Editing a minibinder against a fungal GST N-terminal domain-containing protein

A surface of leucines, phenylalanines and small residues gives a binder plenty to cover but few polar groups to steer by. That was the problem posed by this largely helical site on a GST N-terminal domain-containing protein from Trichosporonaceae. All structures and effects described here came from a structural model, and they remain predictions, plausible but unverified by measurement.

The target sequence, possibly one domain of the protein: MPHIVLHHLNQSRSERIFWLLEELNLPYEVKVHFRTPEGRGPPSLKDVSPVGKAPAVTVDGRVLTESGFIAHYLLAHLSQQSGNADLESPASDDSIFWSHFAEGSLMLNLQAAVTAMRVQQGFAAYRSLYLLLFFQRGASALSDFLQKIAQNNVRPMLGEAEAFLEKHRNFSGSDKIGEGDFLMFYPLHSIAKGARKGQYEVGDATKRWIDSVLARPAYQRAVARMEEEEKAQRAKL

The starting binder, 68 residues long: GLKEMVESLISVAEIFADDPNQPEASEIAEILEKVLPAIDKGVDEEKLEEIVPNAFEQIIEIIERYNQ

Folding the sequences together gives this model.
Amino acid sequence: MPHIVLHHLNQSRSERIFWLLEELNLPYEVKVHFRTPEGRGPPSLKDVSPVGKAPAVTVDGRVLTESGFIAHYLLAHLSQQSGNADLESPASDDSIFWSHFAEGSLMLNLQAAVTAMRVQQGFAAYRSLYLLLFFQRGASALSDFLQKIAQNNVRPMLGEAEAFLEKHRNFSGSDKIGEGDFLMFYPLHSIAKGARKGQYEVGDATKRWIDSVLARPAYQRAVARMEEEEKAQRAKL
Amino acid sequence: GLKEMVESLISVAEIFADDPNQPEASEIAEILEKVLPAIDKGVDEEKLEEIVPNAFEQIIEIIERYNQ
């Protein structure tokens, strides 16, 4: 029986790892790392790995980082122990593609716009009113520009995902759930129902796929488990 | 701070700088990169009041062309 610990940062992409672990249906521990009042990741994440970023998972003491690799490793090494016939192993080429697409294309563009907006919000510290006016004006224009570029990139990416799901049940290219599904869910859910709702059109095949994940008992357990662990561990602070 | 904010803008613009369909991103990154050394060296406020507004006027002109 593997000893699995999820190092979860609240309000982060590590939320997706709960779904994968519930689909594996193996025992796991959760250590919640709470954001500082400034919204940053806490120093305790550096105790897990030198980069100090979430998600991080340990399996029998081995530290796994990078969401795509975490998903790949857990599916490749632990899915047969799960008894879940829905899980893909070994990874298909389609799953590998969509796992990389999710992080290196889709999330990259979605996060670029957020970063630009946060810089715009941070201009209050300047000493000269003249410089402040130019930075506020320029940062607003630059933020709008970078958001427009990101949106123009995201729209055809959503089209590619839609076209693929019109032909396939899942991002694995089959009826199984693979690493491409675990990685694509977070950005697509954020666009359809979450923080990015209303910013992009979402096609019918993508909506059907999102709804199929939301309906999974393992996903529902994942949401409940995350909320329970955050509440319980915050109470101990 | 101002340095970290400019560095963040450069980093975001550089995400798009290699896209031949987005030449404006490369132009903007280059302009911001010219501002960063003046900020980093701690040049006086009078010099910054010359350099920074000029850089952002150029950036706004580039963005306005893109929005055509």

The binder's first helix lay along the target from L108 to Y126, its second touched target L142 and F145, and its third ran from target Y130 toward K148. Every edit was to the binder, and each mutant was made from and compared with the running best, initially the starting design.

What M5L did to predicted binding was essentially nothing. In the first helix, the methionine had rested against target V119, G122, F123 and Y126. Leucine gave up Y126 but kept the rest, apparently an adequate nonpolar substitute.

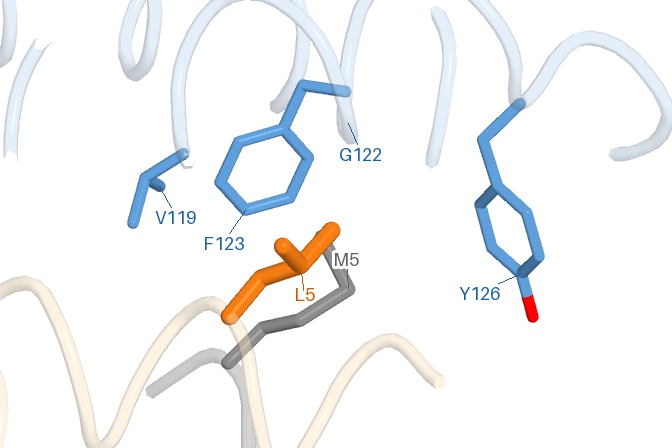
M5L beside target V119, G122, F123 and Y126, with the old side chain gray, the new one orange and target residues blue. In every panel, a dashed line is a polar contact in that particular model; some don't hold up in repeat predictions, and the text doesn't count them.

With L2M, the binder was predicted to grip the target about as well as before. Both side chains touched target Y126 and F135 from the start of the first helix, so one flexible hydrophobe seemed as good as another.

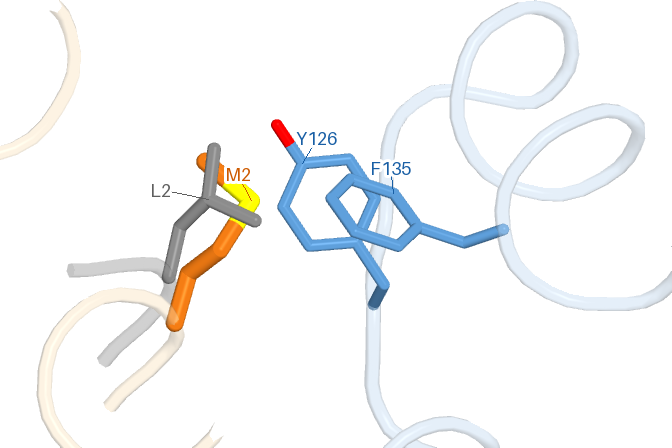
L2M with target Y126 and F135.

The I60Q mutant kept its predicted affinity. The isoleucine, in the third helix, had leaned on target R137 and G138, whereas glutamine found no lasting partner. The lost contact was probably worth little, although binder I59 also met target L142 and may have compensated.

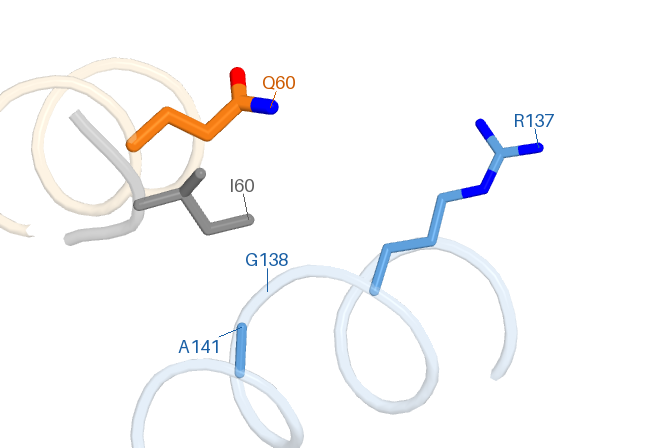
I60Q near target R137, G138 and A141.

As a result of P53Y, predicted affinity increased, and this mutant became the running best. Proline had touched target Y130 and F134 from the third helix. Tyrosine touched only F134, and binder E49 lost Y130, so the contacts did not explain the gain. Proline lacks a backbone NH for helical hydrogen bonding, and removing it may have steadied the helix.

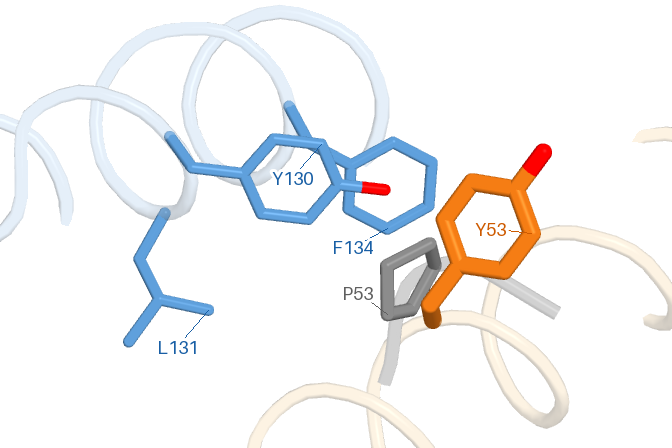
P53Y with target Y130, L131 and F134.

The E24S mutant was predicted to associate as readily as the running best. Glutamate in the second helix had lain against target F145, which the shorter serine only grazed. Neither that contact nor the charge appeared important.

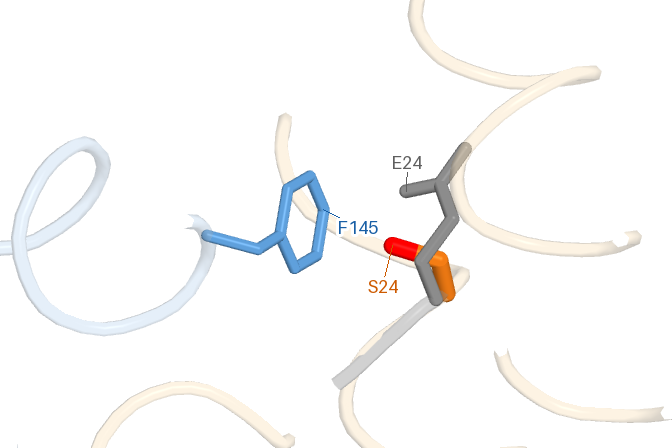
E24S beside target F145.

In the model, I15F seemed to make no difference. Isoleucine in the first helix had touched target L108, and phenylalanine extended to N109 and A112 as well. There was apparently room for a ring, but no reward for it.

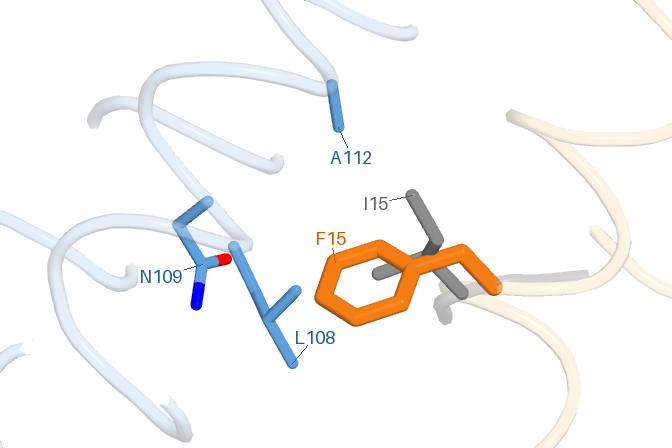
I15F with target L108, N109 and A112.

What V12F did to predicted binding was reduce it sharply. Valine in the first helix had nestled among target A112, T115 and L146. With phenylalanine, the model could not place the binder reliably, so its contacts could not be read. Most likely the ring was too large for the space.

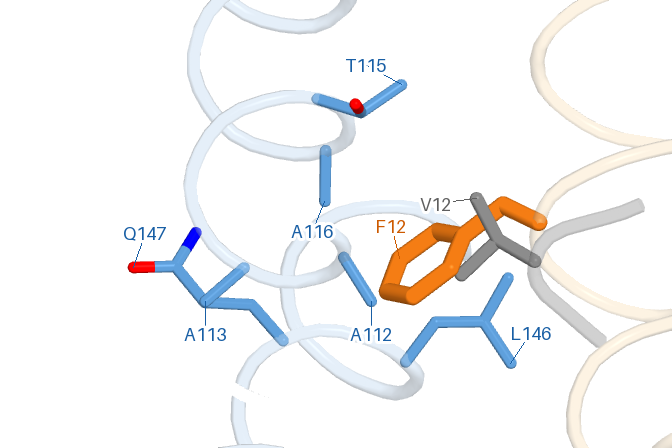
V12F among target A112, A113, T115, A116, L146 and Q147.

With F16D, the binder was predicted to grip the target less well. This first-helix phenylalanine had covered target L146, I149 and A150. Aspartate kept only I149 of these and formed a hydrogen bond to target N153. That bond presumably could not repay the lost hydrophobic cover and the cost of bringing a charge to a greasy patch.

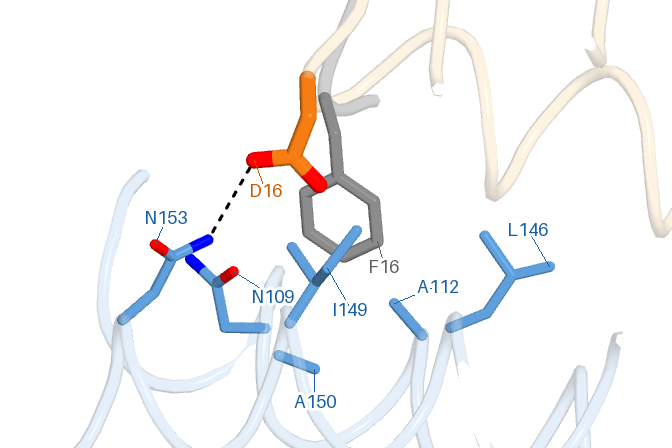
F16D with target N109, A112, L146, I149, A150 and N153.

The M5I mutant lost predicted affinity. Isoleucine kept target F123 and reached F135, but let go of V119 and G122, which methionine and leucine had both held. Its branch next to the backbone may have suited this spot less well than their more distant bulk.

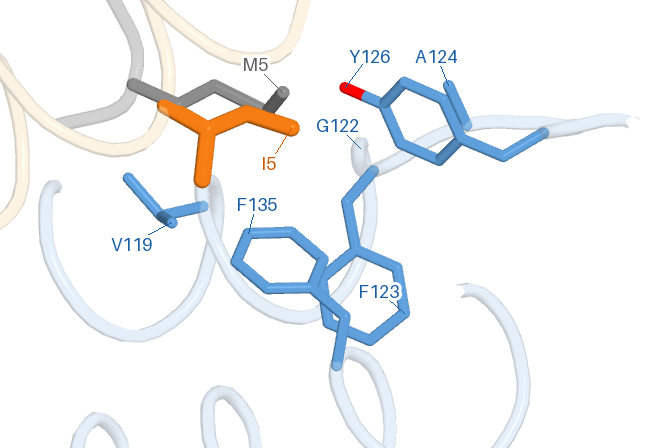
M5I with target V119, G122, F123, A124, Y126 and F135.

After Y53E, predicted affinity held. Glutamate kept the tyrosine's contact with target F134 and also lay against Y130, hydrogen bonding to it. Such a different side chain doing equally well fitted the idea that the earlier gain came from removing proline. The running best kept Y53.

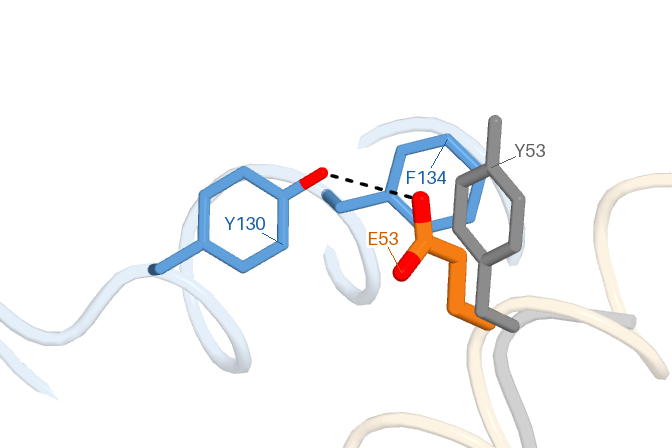
Y53E beside target Y130 and F134.

M5L, now made alongside Y53, gave a mutant predicted to associate as readily as the running best. Leucine matched methionine's contacts with target V119, G122 and F123, supporting the view that isoleucine's trouble had been its shape.

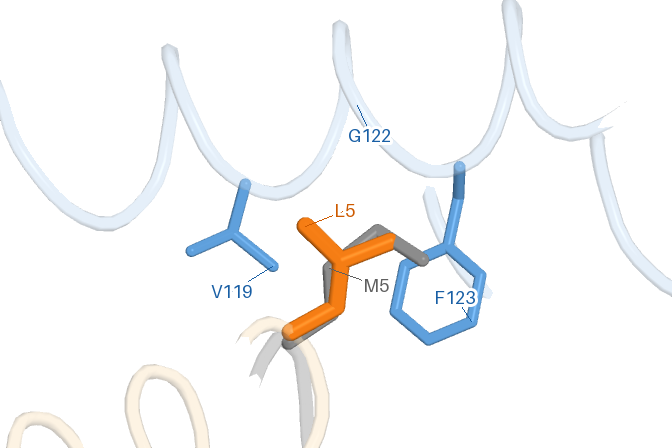
M5L with target V119, G122 and F123.

The I15K edit seemed to hurt predicted binding. Lysine still touched target L108, as isoleucine had, so the contacts alone did not account for the loss. Since phenylalanine had been tolerated, the likely cost was a charged group beside a nonpolar surface.

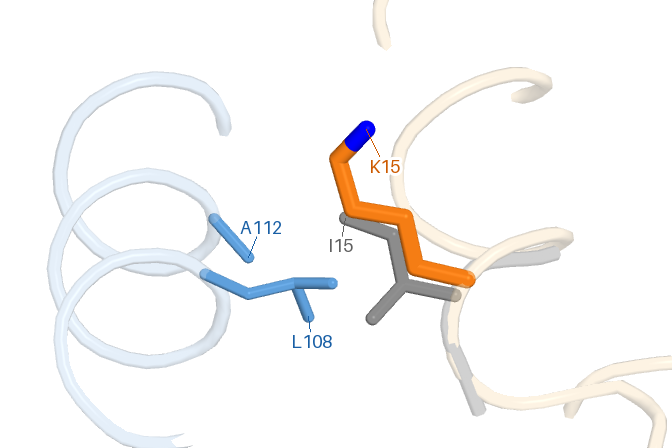
I15K near target L108 and A112.

What Q22Y did to predicted binding was improve it, and the mutant replaced the running best. Glutamine, in the loop between the first two helices, had touched target I149. Tyrosine kept that contact and added a hydrogen bond to target N152. A ring tipped with a hydroxyl plausibly suited this border between nonpolar and polar surface.

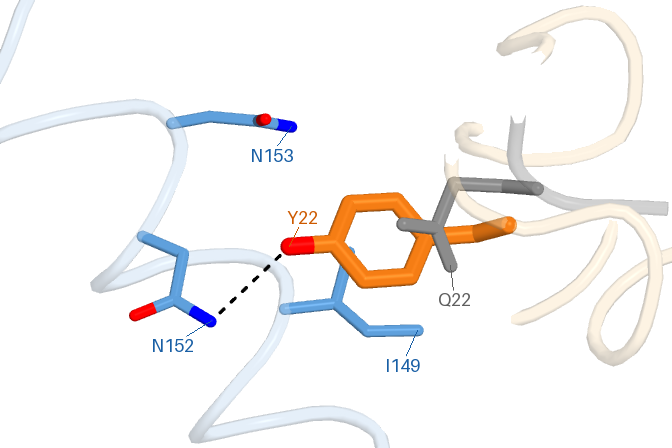
Q22Y with target I149, N152 and N153.

With L9I, the modelled grip was about the same. Both isomers touched target V119 and L142 from the first helix, so branching near the backbone seemed acceptable here. Elsewhere, binder E49 formed a salt bridge with target R127 and binder I59 lost target L142, with no net effect.

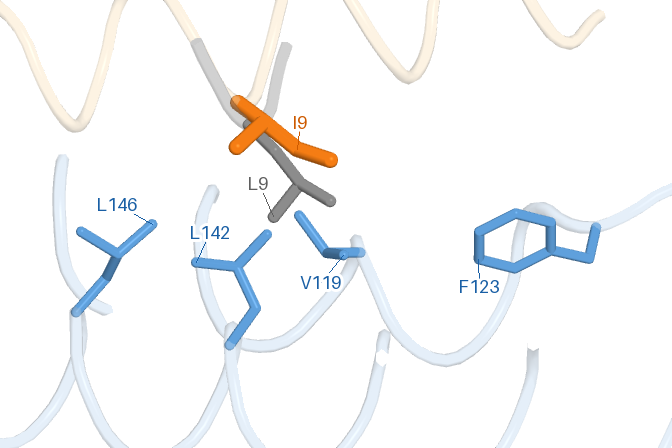
L9I among target V119, F123, L142 and L146.

The Y53A mutant kept its predicted affinity. Even alanine reached target F134, as tyrosine had. With tyrosine, glutamate and alanine performing alike, the best inference was that position 53 mainly needed to be rid of proline. Tyrosine stayed in the running best.

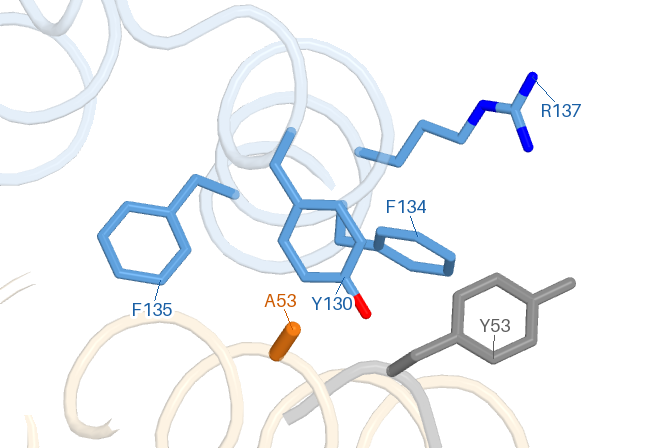
Y53A with target Y130, F134, F135 and R137.

Following L2F, predicted affinity held. Leucine had been touching target F135, and phenylalanine added F123. As with methionine, a different hydrophobe at this end of the helix brought no advantage.

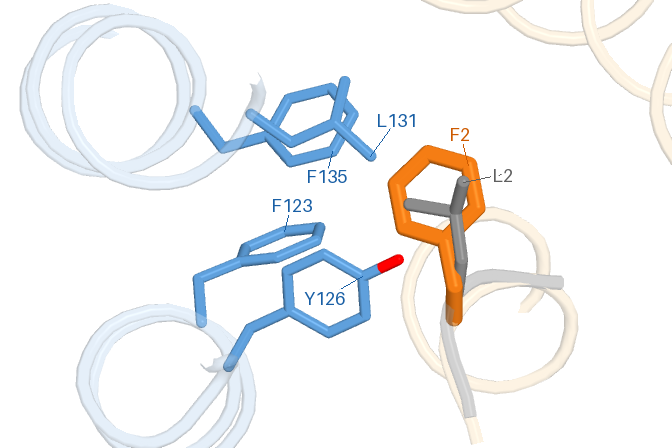
L2F with target F123, Y126, L131 and F135.

The E49T mutant was predicted to associate more readily than the running best, and took its place. Glutamate in the third helix had lain against target Y130, L131 and F134, and threonine exchanged L131 for F135. A small, uncharged side chain probably suited this aromatic cluster better than a carboxylate. Binder E57 also gained a salt bridge with target R137, which may have contributed.

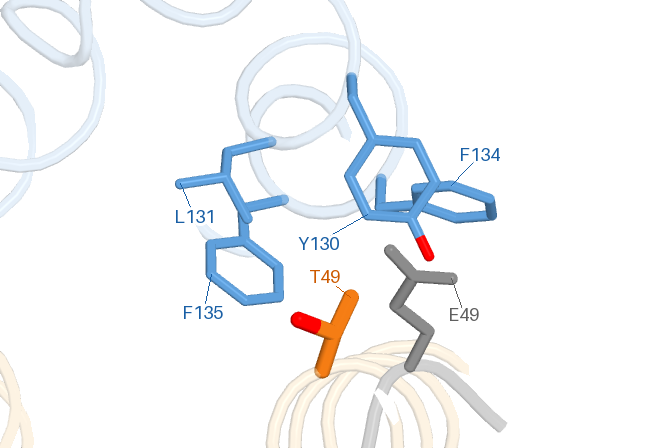
E49T with target Y130, L131, F134 and F135.

The V12L edit seemed to hurt predicted binding. Leucine kept valine's contacts with target A112, T115 and L146 and added A116, yet touching more did not mean fitting better. Together with the much larger loss for phenylalanine, this suggested a tight space where the penalty grew with side-chain size.

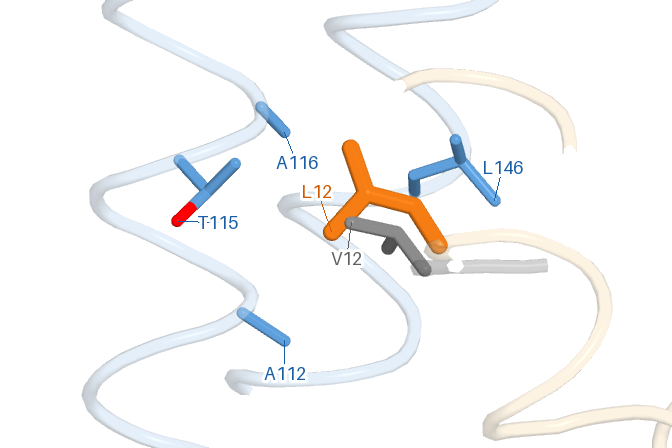
V12L among target A112, T115, A116 and L146.

The best design overall carried Q22Y/E49T/P53Y. It was predicted to bind far better than the starting design, and its interface was modelled with confidence.

Its sequence: GLKEMVESLISVAEIFADDPNYPEASEIAEILEKVLPAIDKGVDEEKLTEIVYNAFEQIIEIIERYNQ

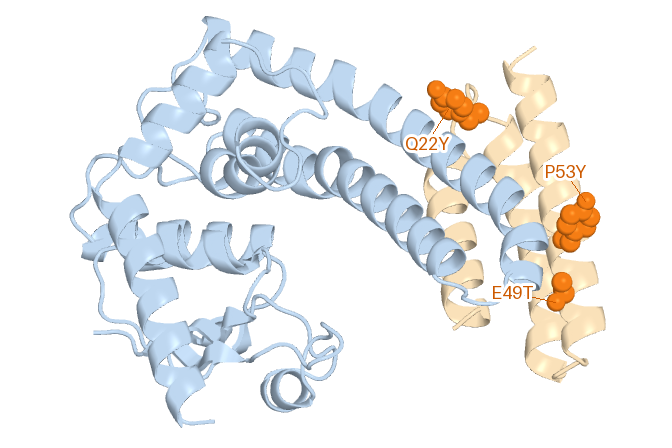
The final complex, with the target pale blue, the binder pale orange and side chains that differ from the start as orange spheres.

The predictions favor a binder whose first helix presents well-fitted nonpolar side chains. Position 12 did best as a small valine against target A112, T115 and L146, and position 16 as phenylalanine over target L146, I149 and A150. Position 5 accepted methionine or leucine against target V119, G122 and F123, while positions 2, 9 and 15 tolerated the other hydrophobes tried.

Toward the edges, the predictions favor tyrosine at binder position 22, reaching target I149 and N152, threonine at 49 against the target's aromatic cluster, and any of the tested replacements for proline at 53. Binder positions 24 and 60 were forgiving. In the final model, binder F56 lay against target F123, F135, G138 and A139, and binder E57 and E64 paired with target R137, but no edit tested these positions. The predictions argue against extra bulk at binder position 12, isoleucine at 5, and charged replacements at 15 or 16, even when a substitution offers a new contact or hydrogen bond.